# Substitutions in a minibinder against a bacterial bleomycin resistance protein

The binder covered a patch of β-sheet on the bleomycin resistance protein, together with the neighboring loops and a short stretch of helix. It was 72 residues long and met this surface mainly through its first and third helices. All structures and binding outcomes described here were computed, and none was measured in an assay.

Target sequence: MTMDKSPALKNINPMIPAGSDMEKAITFYEQQLGFTTIHQEGDPLSMAIVQRDGATIFLLHNNDQQLAEWTTFRVLVDGVEQLYTEFLAKGGQMIHPNGKLETKPWGMKEFAVIDPAGVCITFYEPAN

Starting binder sequence: MSAEEEVKEMKDEFEEESKDPEIKAEARLAAERALRIIRKNKPGSRATREVLRALKELMQILWNISLIRQSR

Co-folded model of the target and the binder:
């Protein structure tokens, strides 16, 4: 950004409910989604930060399952087909049954996963 | 594919795949409004391009809402 331009928003880091079992959440993000834990807080654990490439997610201990089920966000991906293949090789149990990889009529190639708390994450890439 | 065909394809995705009657109704209404605008304008016009782009964004949102309702 040059100094003659307006301020720019750069990214978003979601803070999401991770359920009551923080170890299960961390294991899922590491083993199933390929994230790395870069920070943990609390005894017992109350928070963890997981990161993969430019994606950073804050996992918060929270027992409200309905809140988690209504939490959703989309992650822009470079190589969404390759990512889907990676997730299938890890078992694919996280894939939303109605969110399998597909080129949608709105021009995105996308798939969705559900994490242990019930949070739904869509990984997408323009189909161009 | 024409703009009308794209709109119909998006509408059909929800009719065929969504189990949420409220989301299906929202998608149908949005598609019908977009079609009215598209039909009043020349193919490739700015109005046609803008309404199609806006509809694609809305359909993404509606689809995500439908997924989180299904995961329950």
């Amino acid at each position: 950004m040059t100094m003659d331009k307006s301020p720019a928003l750069k990214n978003i880091n979601p803070m999401i409910p991770a359920g009551s079992d923080m170890e299960k959440a961390i294991t899922f993000y590491e083993q199933q989604l390929g994230f790395t834990t870069i920070h943990q807080e609390g005894d017992p654990l109350s928070m963890a930060i997981v990161q993969r490439d430019g994606a950073t997610i804050f996992l918060l201990h929270n027992n409200d399952q309905q809140l988690a089920e209504w939490t959703t966000f989309r992650v822009l991906v470079d190589g969404v087909e390759q990512l889907y293949t990676e997730f299938l090789a890890k078992g694919g149990q996280m894939i939303h049954p109605n969110g399998k990889l597909e080129t949608k009529p709105w021009g995105m190639k996308e798939f969705a996963v559900i994490d242990p708390a019930g949070v739904c994450i869509t990984f997408y890439e323009p189909a161009n | 594919m024409s703009a009308e065909e794209e709109v119909k394809e998006m509408k059909d995705e929800f009719e065929e795949e969504s189990k949420d009657p409220e989301i299906k109704a929202e998608a149908r209404l949005a598609a019908e409004r977009a079609l009215r605008i598209i039909r009043k304008n020349k193919p490739g016009s700015r109005a046609t391009r803008e309404v199609l782009r806006a509809l694609k964004e809305l359909m993404q949102i509606l689809w995500n809402i439908s997924l989180i309702r299904q995961s329950r």

Each mutant carried one binder substitution, made in the running best and compared with it.

## R to Y at position 69

Binder R69, in helix 3, only grazed target W70. Versus the starting design, the tyrosine mutant was predicted to bind about equally well. The ring lay against W70, but this contact apparently added little, and arginine was kept.

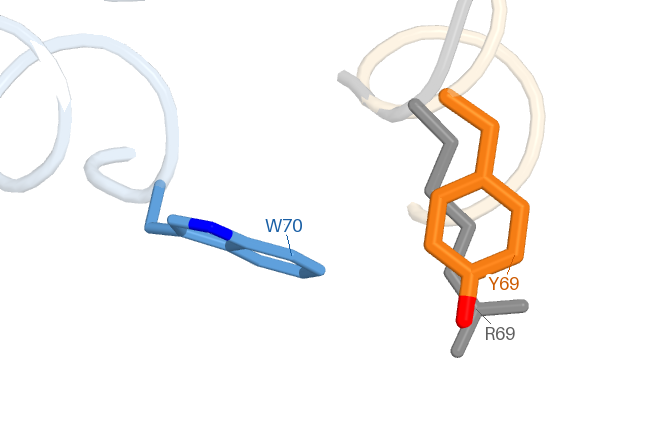
R to Y at position 69 beside target W70, with the old side chain gray, the new one orange and target residues blue. Only one of the repeated predictions is pictured each time, with dashes for its possible hydrogen bonds; a bond that most other predictions lack is treated as absent in the text.

## I to A at position 68

Binder I68, in helix 3, rested against target W70, T72 and C120. Alanine was predicted to be beneficial, and this mutant became the running best. A68 only brushed target E69, T72 and C120, but binder Q60 gained contact with target M108, and binder N64 a hydrogen bond to target T72. Removing the branched side chain may have let the helix settle more favorably.

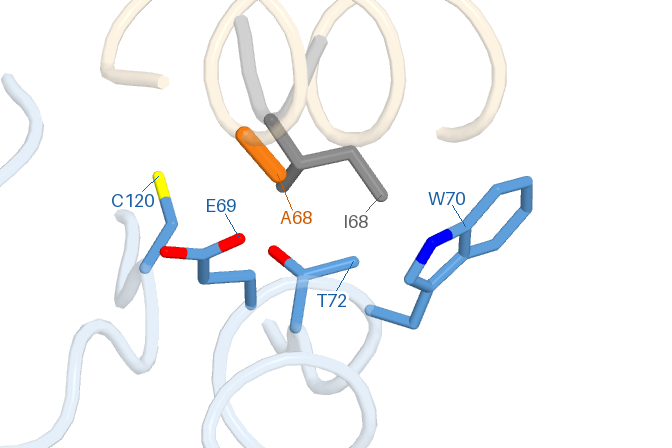
I to A at position 68, with target E69, W70, T72 and C120.

## N to I at position 64

Binder N64, in helix 3, hydrogen-bonded to target T72, R74, T122 and the backbone of F73. With isoleucine in place, predicted binding was far weaker than for the running best. I64 touched the same residues but could not hydrogen-bond through its side chain, probably leaving polar groups unsatisfied. Binder Q70 and R72 also lost contacts.

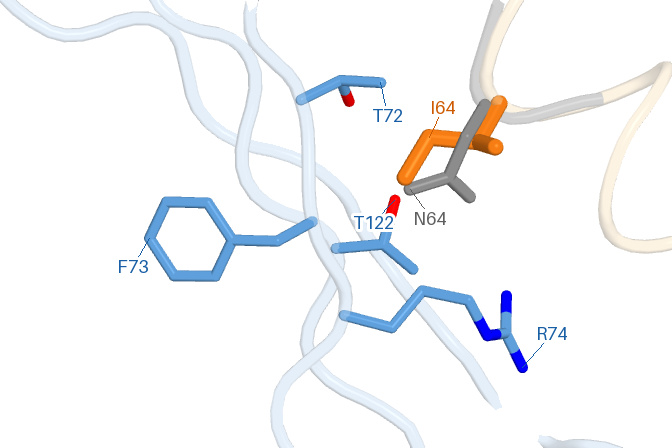
N to I at position 64, with target T72, F73, R74 and T122.

## L to F at position 67

Binder L67, in helix 3, nestled against target H96, N98 and G99, with a backbone hydrogen bond to H96. Versus the running best, the phenylalanine mutant was predicted to bind far worse. It could not be placed reliably on the target, perhaps because the rigid ring did not fit beside this loop.

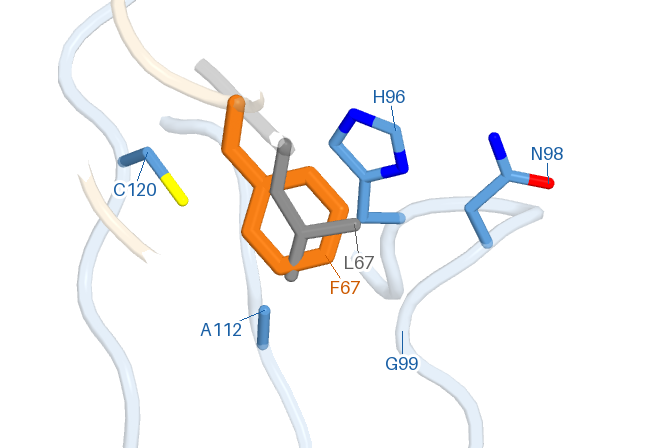
L to F at position 67, with target H96, N98, G99, A112 and C120.

## A to M at position 68

Binder A68 lightly touched target E69, T72 and C120. Methionine was predicted to be inconsequential, so alanine stayed. M68 reached target W70 and T72. The site evidently had room for a flexible, uncharged chain, suggesting that isoleucine's drawback was its shape more than its size.

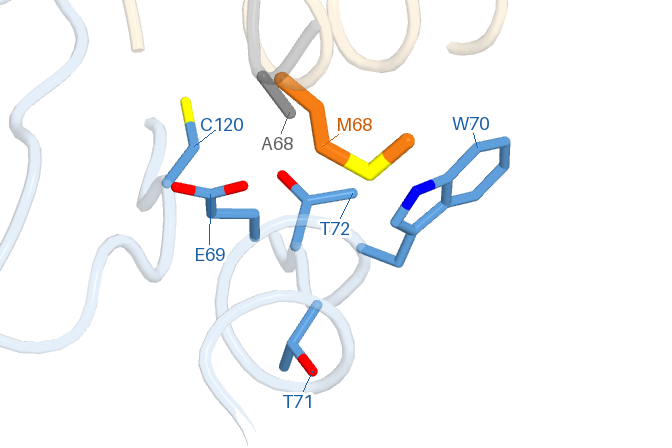
A to M at position 68, with target E69, W70, T71, T72 and C120.

## R to Q at position 69

In the running best, binder R69 lay against target W70. With glutamine in place, modelled binding was weaker. Q69 still touched W70, but binder R72 lost its hydrogen bond to the backbone of target G118. Arginine and tyrosine may both suit the tryptophan ring better than a smaller amide does.

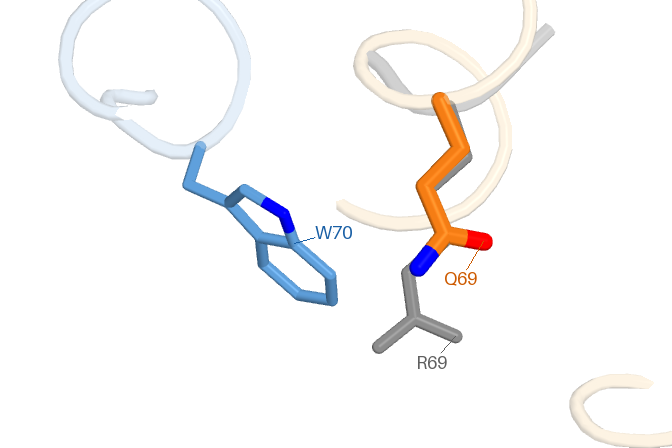
Target W70 beside R to Q at position 69.

## E to D at position 13

Binder E13, in helix 1, formed a salt bridge with target K104, touched P105 and W106, and sat near the like-charged E102. Versus the running best, the aspartate mutant was expected to bind worse. D13 kept the salt bridge but no longer reached W106, and binder E17 now also lay near target E102. Lost packing and added repulsion were both plausible causes.

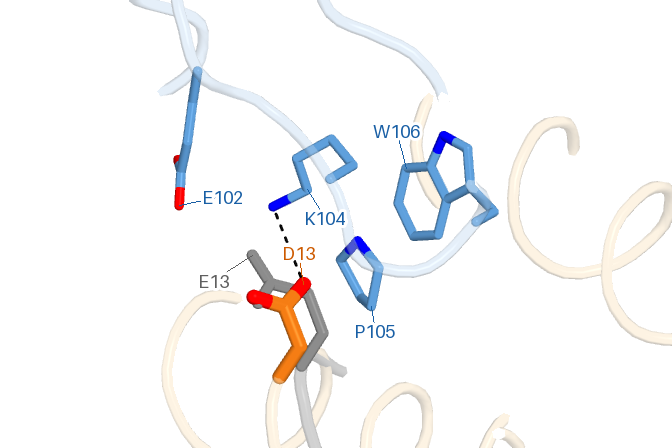
E to D at position 13, with target E102, K104, P105 and W106.

## R to E at position 72

Binder R72, the C-terminal residue, touched target E69 and G118, forming a salt bridge with the first and a hydrogen bond to the backbone of the second. Glutamate was predicted to be detrimental. E72 made no lasting contact with the target, probably because an acid could replace neither interaction.

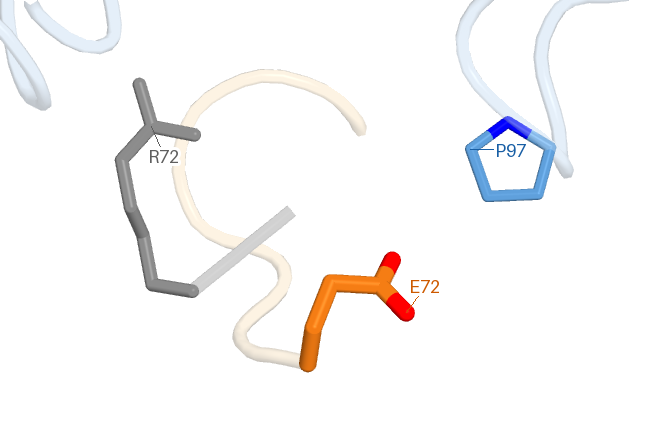
R to E at position 72 with target P97, the old binder overlaid on the new pose.

## Q to E at position 70

Binder Q70, in helix 3, lay against target H96 and N98 and hydrogen-bonded to N98. With glutamate in place, predicted binding was stronger, and this mutant became the running best. E70 kept those contacts, while binder E17 gained a backbone hydrogen bond with target N98. The carboxylate may have been a better acceptor for N98, though its unchanged contacts did not establish this.

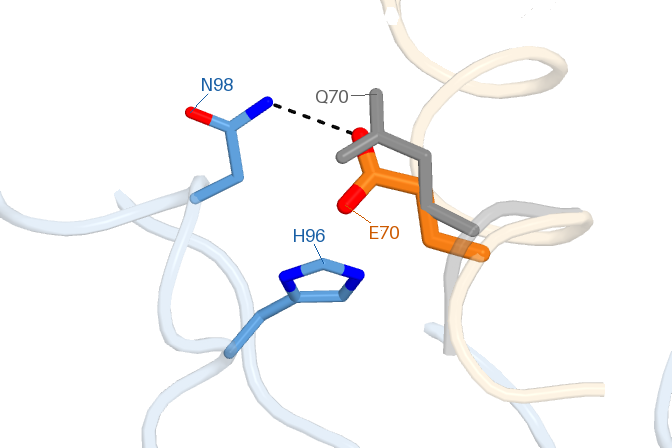
Q to E at position 70, with target H96 and N98.

## M to F at position 10

Binder M10, in helix 1, leaned on target P105 and W106. Versus the running best, the phenylalanine mutant was predicted to bind far worse. F10 touched the same residues, but binder N64 lost its hydrogen bonds to target T72 and the F73 backbone. The stiffer ring may have shifted the binder enough to disturb helix 3.

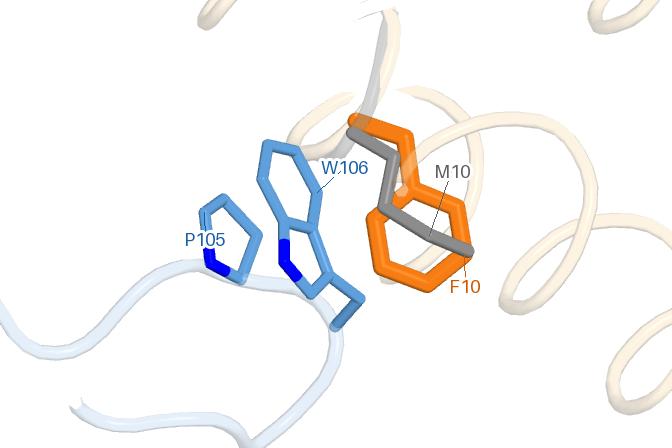
M to F at position 10, with target P105 and W106.

## E to R at position 13

Binder E13 still paired with target K104 and touched P105 and W106, close to E102. The computed effect of arginine was detrimental. R13 formed a salt bridge with E102 but faced the like charge of K104. Binder E17 came near target E102, and binder R72 no longer rested on target E69. Like aspartate, arginine lost W106, suggesting that this contact mattered alongside charge.

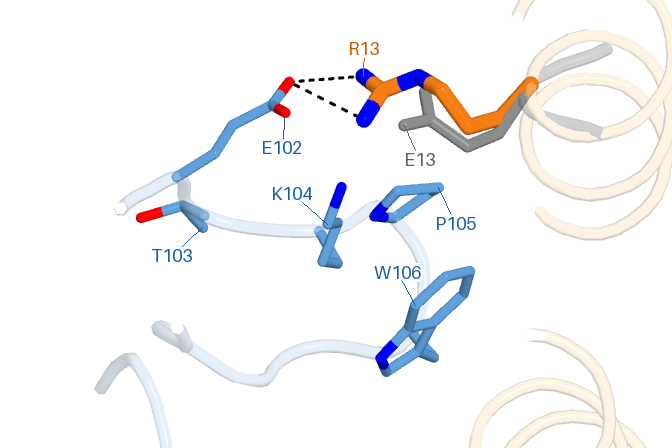
E to R at position 13, with target E102, T103, K104, P105 and W106.

## E to D at position 70

Binder E70 touched target H96 and N98 and hydrogen-bonded to N98. With aspartate in place, binding was expected to be weaker than for the running best. D70 touched H96 and made a backbone hydrogen bond with it, but lost N98. The shorter chain probably lacked the reach that glutamate and glutamine shared.

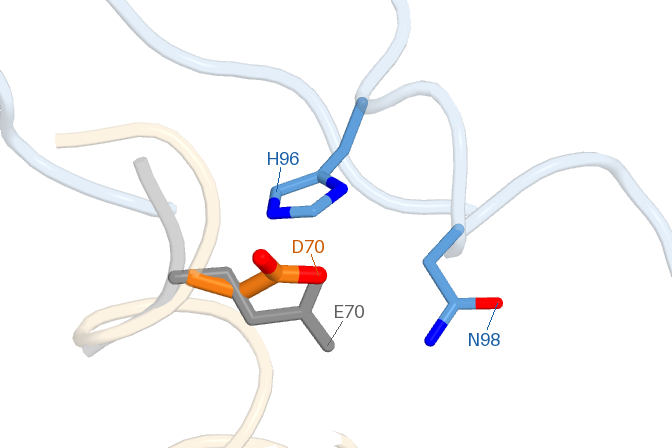
E to D at position 70, with target H96 and N98.

## A to R at position 68

Binder A68 made only glancing contact with target E69, T72 and C120. Versus the running best, the arginine mutant was predicted to bind far worse. R68 spread across target E69, W70, T71, T72 and C120 and hydrogen-bonded to the W70 backbone. Since methionine was tolerated, the likely cost was enclosing a bulky charged group without a salt bridge.

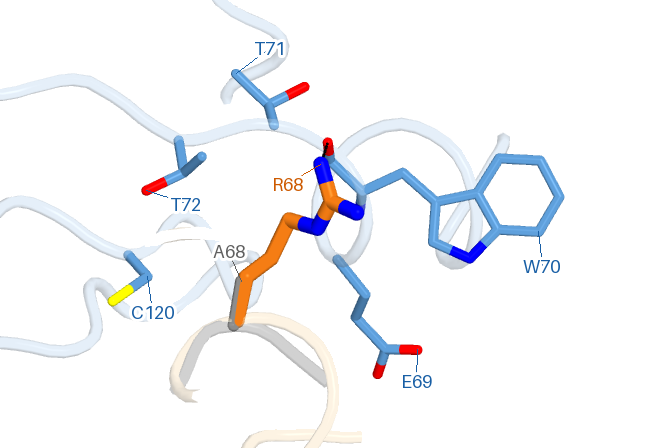
A to R at position 68, with target E69, W70, T71, T72 and C120.

## N to S at position 64

Binder N64 lay against target R74 and hydrogen-bonded to T72, R74, T122 and the F73 backbone. Serine was predicted to be beneficial, and this mutant became the running best. S64 kept only the bonds to R74 and T122, while binder Q60 gained a backbone hydrogen bond with target R74. The small hydroxyl may have allowed a closer approach while supplying the polarity that isoleucine lacked.

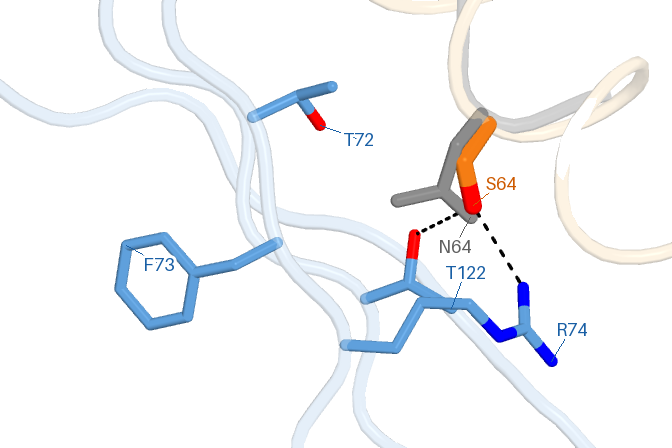
N to S at position 64, with target T72, F73, R74 and T122.

## M to R at position 59

Binder M59, in helix 3, rested against target W106. With arginine in place, modelled binding was far weaker than for the running best, and no dependable bound arrangement emerged. The charge may have disrupted the largely hydrophobic cradle around W106.

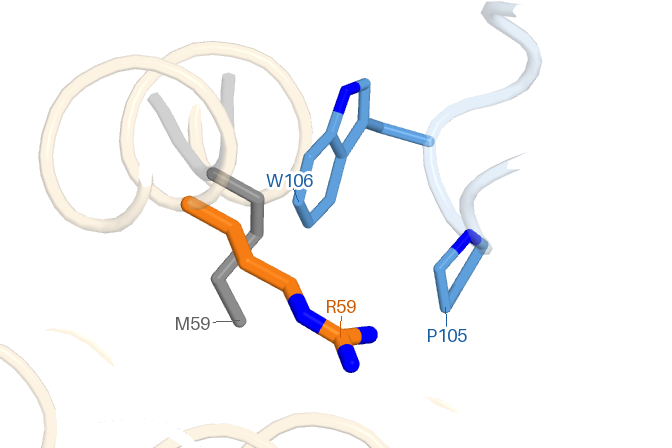
M to R at position 59, with target P105 and W106.

## L to R at position 67

Binder L67 still sat against target H96, N98 and G99, with its backbone hydrogen bond to H96. Versus the running best, the arginine mutant was predicted to bind far worse. R67 kept H96, touched target A112, formed a salt bridge with E110 and hydrogen-bonded to T122, but approached the positive R74. Binder S64 lost its bond to target T122, and binder Q60 its backbone bond with target R74. Like phenylalanine, arginine was probably too large here.

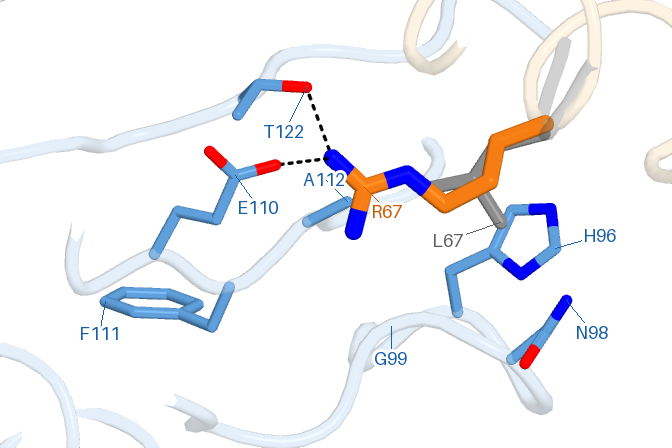
L to R at position 67, with target H96, N98, G99, E110, F111, A112 and T122.

## The final design

The best design combined I to A at position 68, Q to E at position 70 and N to S at position 64. It was predicted to bind far better than the starting design, and its interface was modelled with confidence.

Final binder sequence: MSAEEEVKEMKDEFEEESKDPEIKAEARLAAERALRIIRKNKPGSRATREVLRALKELMQILWSISLARESR

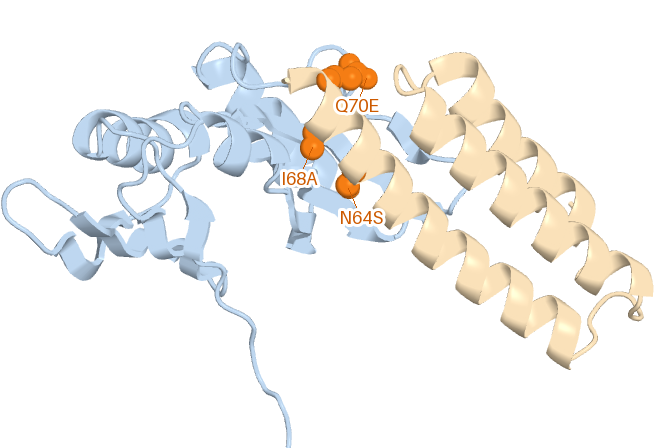
The final complex, with the target pale blue, the binder pale orange and side chains that differ from the start as orange spheres.

## What the target wants from a binder

Around target P105 and W106, the predictions favored a largely hydrophobic cradle, with methionine at binder positions 10 and 59. Binder E9, F14, K56, Q60 and W63 also lined this site but were not varied. Position 13 was best served by glutamate, which paired with target K104 while reaching W106.

Along helix 3, the predictions favored a small polar residue at binder position 64, facing target R74 and T122, and alanine or methionine at 68, over target T72. Beside target H96 and N98, they favored leucine at 67 and glutamate at 70. Arginine or tyrosine suited position 69, and arginine was preferred to glutamate at 72.

The predictions argued against phenylalanine at binder positions 10 and 67, arginine at 13, 59, 67 and 68, isoleucine at 64 and 68, glutamine at 69, and aspartate at 13 and 70. Extra contacts alone did not improve predicted binding, and each substitution that was kept coincided with new contacts elsewhere on the binder.